# Fitting a helical minibinder to an Fe/B12 periplasmic-binding domain

The chemical problem at this site was a surface that mixed exposed aromatic rings with acidic side chains and loop backbone. A binder had to cover the rings while leaving the nearby polar groups with partners or access to water. The target was an Fe/B12 periplasmic-binding domain-containing protein from a marine sediment metagenome, and the binder was a 63-residue minibinder.

Target sequence: MEKRIEAVLSETSSLVENNRPRVLYVVWYKPLWTAGSGTFIDELIQKAGGINIAGDIAGWPQINLETVIEKNPQVIIIGYSQDQPELIQAVRNESTLDQTDAFKNDQIHTIDTDIVSRTGPRIVNALEEMAKIIHPEMFGENVSD

Starting binder: QYLTNDEKMVLFLKLTREAAKERGIDLNELMTKAFEKYSADPELQHGPMTEEEFTRAVKKLLQ

Predicted complex (target, then binder):
């Protein structure tokens, strides 16, 4: 576990701000609820080499669409459970977000929420998956899997 | 023994989804109401709670 975490960090820890994609994590939509500072999700985004656009707000804040547009995420990651495919479509169909770099470049991805809160192997899988999403050029996998 | 704030969030989402399914009601409506109550309750969000204590508190919140 620790060795796999260190492998990701060895690639991402030296990235300068301009090489860290801006990331929005979606906990829920209607309302848009995200992960801010002090959360494990925020820590994963940073370790995976991204910038959490909600990282200046503590806890699990609601964030309005105007703020999302202003912050202009390059990557959107939707926390997903298998029994909620409609959340993904609701986010993808939010036409207000068409202006973001994430929408323009089709960088709207999912991650399994069951793996981000428990200790053990799933935490490493979440970090590796986020790293592949956020920096596909560094971690060698497109997100089609 | 105490849940982290992250573990609380995941368990809160799971319990809310289970409640909506069990009751046969709209998940979006239940989740919206539940989030409003959760956001207004700093003890639930940040107070030290075991999984059992948190589960009971959330189930009460969902009623």

Every structure and binding outcome described here was computed, not measured. Each design was compared with the best one so far, called the reference.

## The binder's outer surface and the target's F40 edge

The first design changed E to R at position 51, in binder helix 4, where the glutamate had no steady target contact. Predicted binding stayed about level, and the change was dropped. The arginine found no partner either, and binder R17 lost its salt bridge to target D83 at no evident cost.

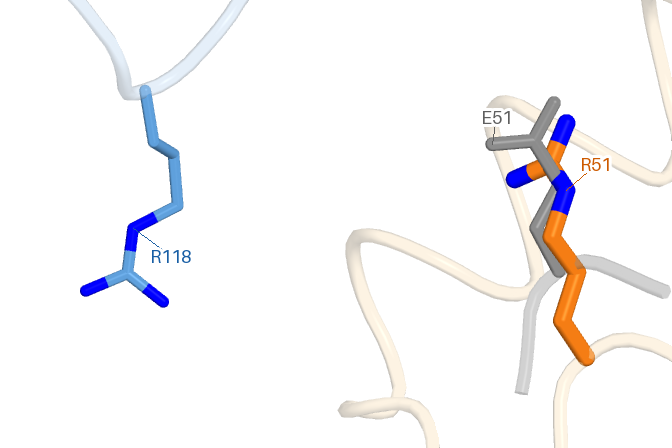
E to R at position 51 with target R118, in the close-up colours of gray for the old side chain, orange for the new and blue for the target. These views use one predicted model apiece and draw its polar contacts as dashes; the discussion ignores those that don't recur across predictions.

Next came D to E at position 6, in helix 1. The aspartate lay against target T39, F40 and W60 and hydrogen-bonded to the F40 backbone. The calculation had no real preference, so aspartate stayed. Glutamate touched only F40, in a shifted pose, suggesting that the longer acid could be accommodated with some adjustment.

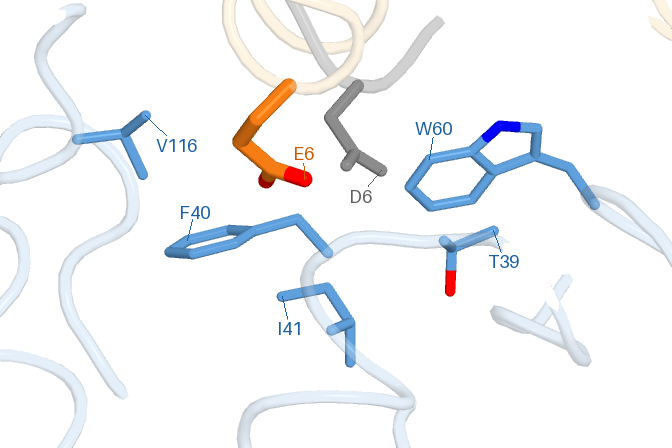
D to E at position 6, with target T39, F40, I41, W60 and V116.

## Around the target's W28 and W60

One design combined D to N at position 26 with N to Y at position 28. Binder D26, in a loop, had no steady contact, while N28, in helix 2, only grazed target W28. The pair outperformed in silico and became the reference. N26 hydrogen-bonded to target E86, and Y28 settled against target W28, E86 and L87 while bonding to the Y29 backbone. Elsewhere, binder D6 gained a hydrogen bond to target W60, and binder T32 traded its bond to the target's K30 backbone for one to W28. Removing a negative charge near E86 and adding a ring beside W28 were both plausible benefits, but this design could not separate them.

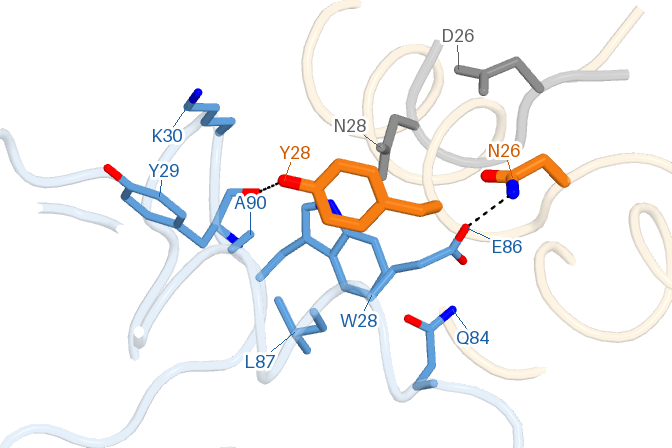
D to N at position 26 and N to Y at position 28, with target W28, Y29, E86 and L87 among the residues drawn.

Y to K at position 28 then replaced the ring lying on target W28, E86 and L87. This was a poorer predicted binder, and it could not be placed with confidence. A positive charge near E86 apparently did not substitute for the tyrosine's broad surface and hydroxyl.

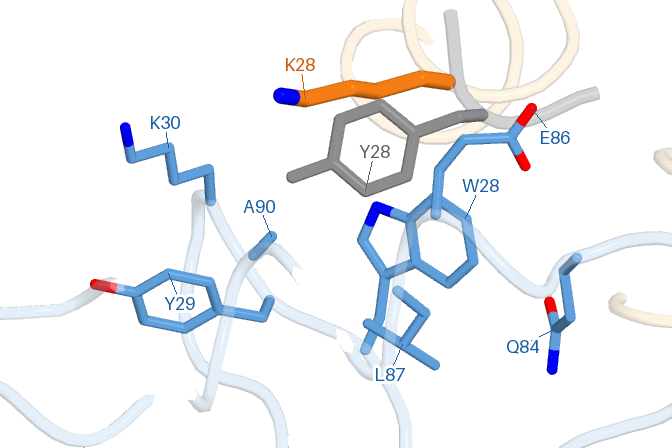
Y to K at position 28, with target W28, Y29, E86, L87 and their neighbours.

D to F at position 6 replaced the aspartate that hydrogen-bonded to target W60 and the F40 backbone. The modelled interaction got far weaker. No reliable pose emerged, perhaps because phenylalanine was too bulky and could not accept those bonds, despite the aromatic surroundings.

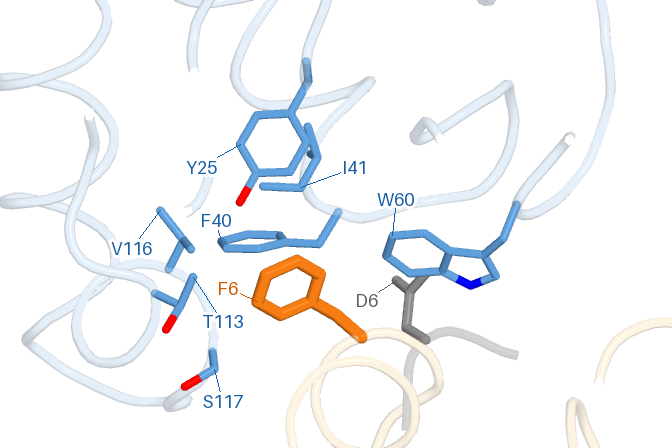
D to F at position 6, with nearby target residues including F40, W60 and S117.

## Along the target's W33 and W60

In helix 1, the change M to E at position 9 replaced a methionine resting on target W33 and W60. The calculation disfavored it. Glutamate still reached both rings, and binder F12 now touched W33, so the likely cost was holding a carboxylate against largely nonpolar surfaces.

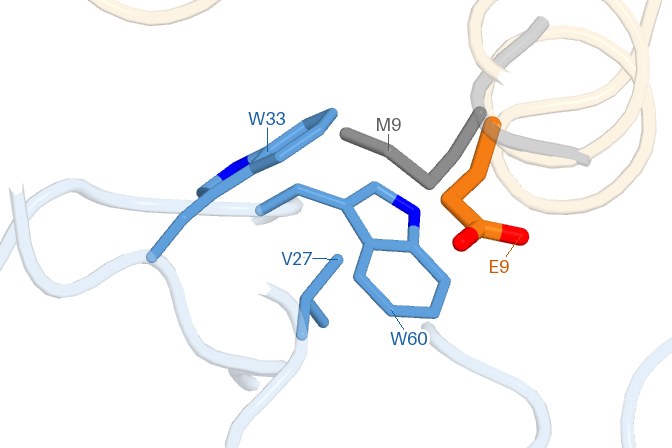
M to E at position 9, with target V27, W33 and W60.

S to L at position 39 enlarged a helix 2 residue that sat against target W33. The design underperformed in silico. Leucine kept that contact, but binder Y38 lost W33, binder F35 lost target P31, and binder D6 lost its bond to W60. The extra bulk may have disturbed the surrounding fit.

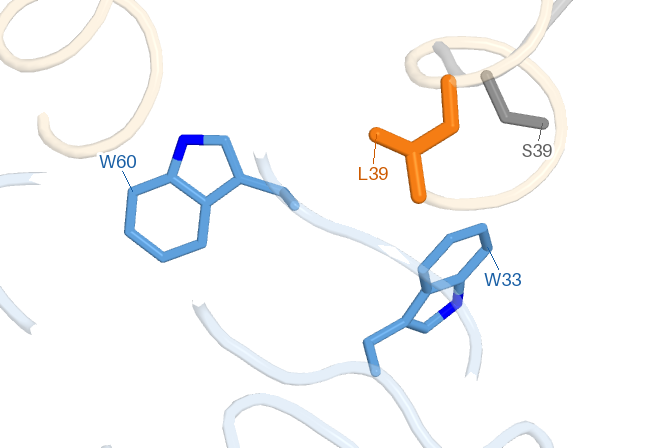
S to L at position 39, with target W33 and W60 and the old binder laid onto the new pose.

The glutamine replaced by Q to M at position 45, in helix 3, had only brushed target W33. The modelled interaction was essentially unchanged, and glutamine was retained. Methionine did lie against W33, but binder F35 lost target P31, so the added contact brought no net gain.

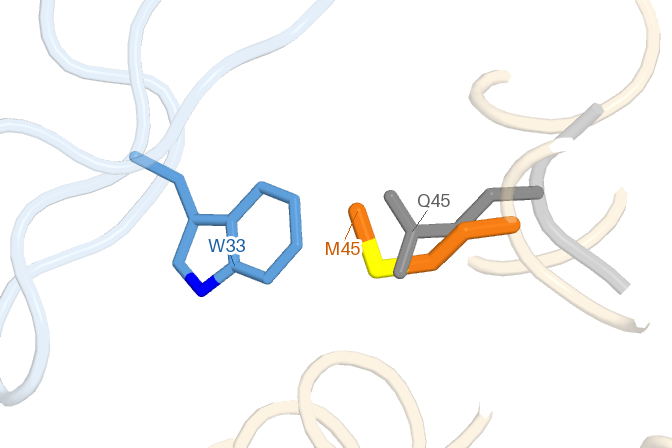
Q to M at position 45, with target W33.

## The interface rim and the face of helix 2

E to Y at position 7 altered a helix 1 residue with no steady target contact. The result was a near tie in silico, and the reference stood. Tyrosine also went without a partner, although neighbouring binder D6 gained a salt bridge to target R118.

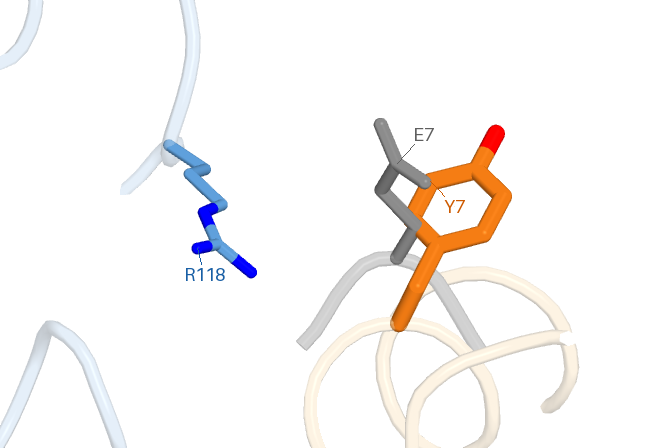
E to Y at position 7, with target R118.

Another design paired F to E at position 35 with E to A at position 36. The phenylalanine covered target W28, P31 and W33, whereas the glutamate barely reached P31. Together the changes were expected to hurt binding. E35 kept W33 and hydrogen-bonded to target Q62 but left W28 and P31, and A36 made no steady contact. Binder N26 and T32 also lost their hydrogen bonds. Losing the ring was the likelier cause, though neither change was tested alone.

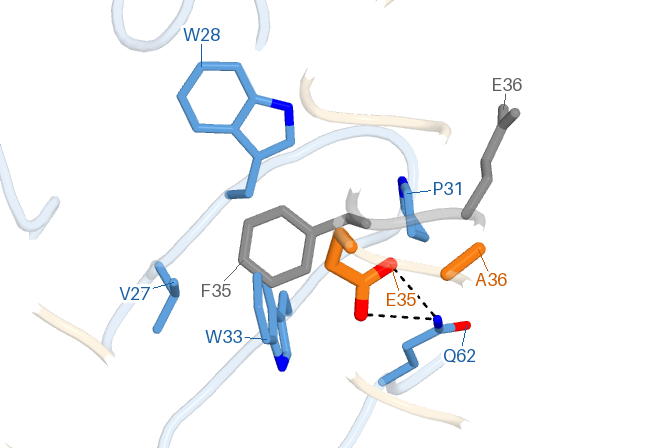
F to E at position 35 and E to A at position 36, with target V27, W28, P31, W33 and Q62.

Y to D at position 28 put a short acid in place of the ring contacting target W28, E86, L87 and the Y29 backbone. The modelled interaction weakened. Aspartate hardly reached W28, the pose moved, and binder N26 and D6 lost their bonds to target E86 and W60, respectively. Repulsion from E86 may have contributed, but since lysine also fell short, the missing tyrosine was the simpler explanation.

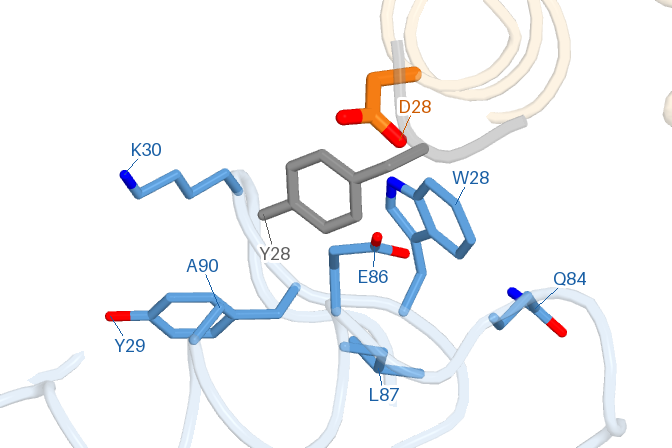
Y to D at position 28, with target W28, Y29, E86, L87 and their neighbours.

## Helix 1 and its ends

K to Q at position 21 removed a charge that had no steady target partner. It was neither favored nor disfavored by the calculation, and lysine remained. Glutamine likewise made no lasting contact.

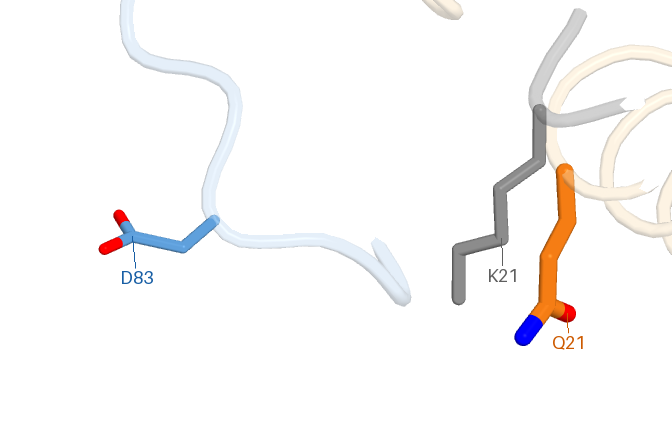
K to Q at position 21, with target D83.

N to A at position 5 trimmed a residue at the fringe of target W60. This design was a better predicted binder and took over as the reference. Alanine still only skimmed W60, and binder F35 lost target P31, so the contacts did not explain the gain. Alanine's preference for helices was one possibility.

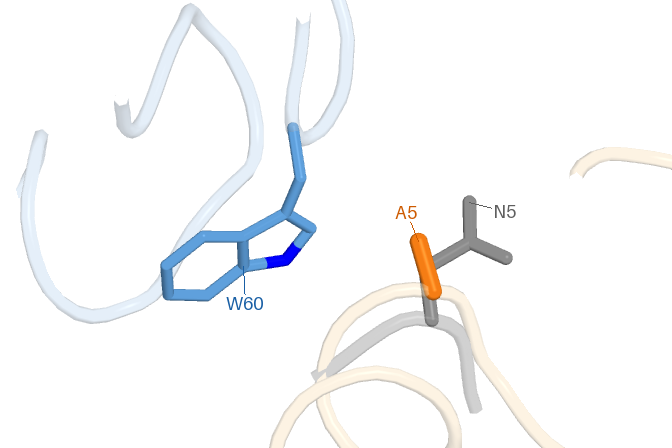
N to A at position 5, with target W60.

D to N at position 6 neutralized an aspartate that, in this reference, touched target T39, hydrogen-bonded to W60 and the F40 backbone, and formed a salt bridge with R118. The change was disfavored by the calculation. Asparagine leaned on W60 and bonded to the target's G38 backbone instead. With glutamate tolerated earlier and both neutral replacements predicted to be poorer, the negative charge appeared to matter.

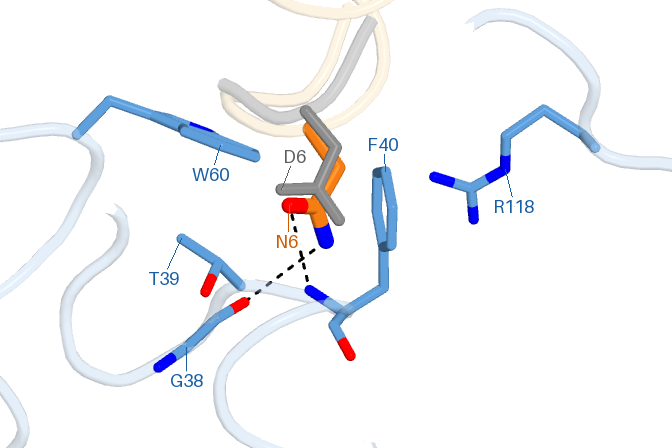
D to N at position 6, with target G38, T39, F40, W60 and R118.

## Helix 2 beside the target's W33 and D83

Y to K at position 38 exchanged a ring resting on target W33 for a flexible, positively charged chain. The modelled interaction got stronger, and the change was carried forward. Lysine kept the W33 contact, binder Q45 joined it there, and binder M9 and F35 reached target V27. The slimmer side chain may have let the helices seat more closely, and lysine can also interact favorably with a tryptophan ring.

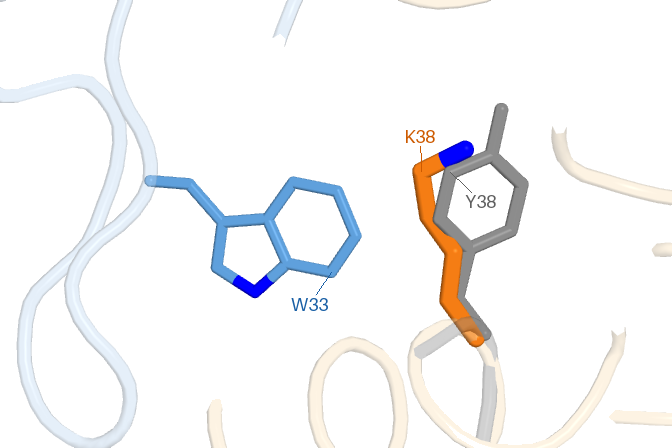
Y to K at position 38, with target W33.

L to Q at position 27 replaced a leucine lying against target Q84. The change was expected to help binding and was kept. Glutamine hydrogen-bonded to target D83 and Q84, and binder K21 formed a salt bridge with D83. Binder Y28 engaged the ring and backbone of target Y29, while binder F35 let go of V27. An amide probably suited this polar patch better than a hydrocarbon did.

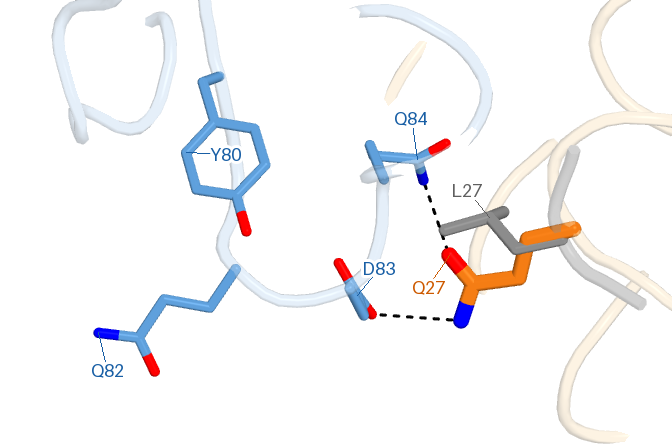
L to Q at position 27, with target Y80, Q82, D83 and Q84.

## What the predictions favored at this site

That last design was the best overall, a far better predicted binder than the start, with a confidently modelled interface. It carried A5, N26, Q27, Y28 and K38.

Final binder: QYLTADEKMVLFLKLTREAAKERGINQYELMTKAFEKKSADPELQHGPMTEEEFTRAVKKLLQ

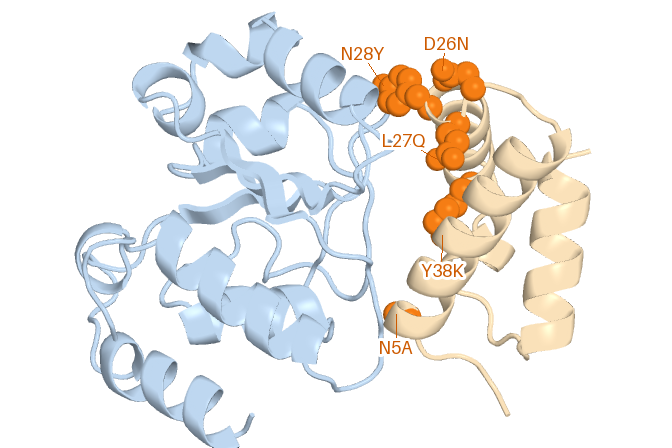
The whole final complex, with the target pale blue, the binder pale orange and side chains that differ from the start as orange spheres.

The predictions favored an acid at binder position 6, beside target F40 and W60, and tyrosine at 28, against target W28, Y29, E86 and L87. Nonpolar binder residues covered the hydrophobic middle: M9 and L13 on target V27, and M31 and F35 on target W28, although L13 and M31 were never varied. Beside target W33, the calculation preferred lysine at binder position 38 and a small serine at 39. The target's D83, Q84 and E86 were met by polar partners in binder K21, N26 and Q27, with the clearest evidence for Q27. Alanine was favored at binder position 5, for reasons the contacts left open.

The changes tried at binder positions 7, 21, 45 and 51 made little predicted difference. The ones to avoid, by these calculations, were a neutral residue at 6, especially a bulky one, an acid at 9 and probably at 35, a charged replacement for the tyrosine at 28, and leucine-sized bulk at 39.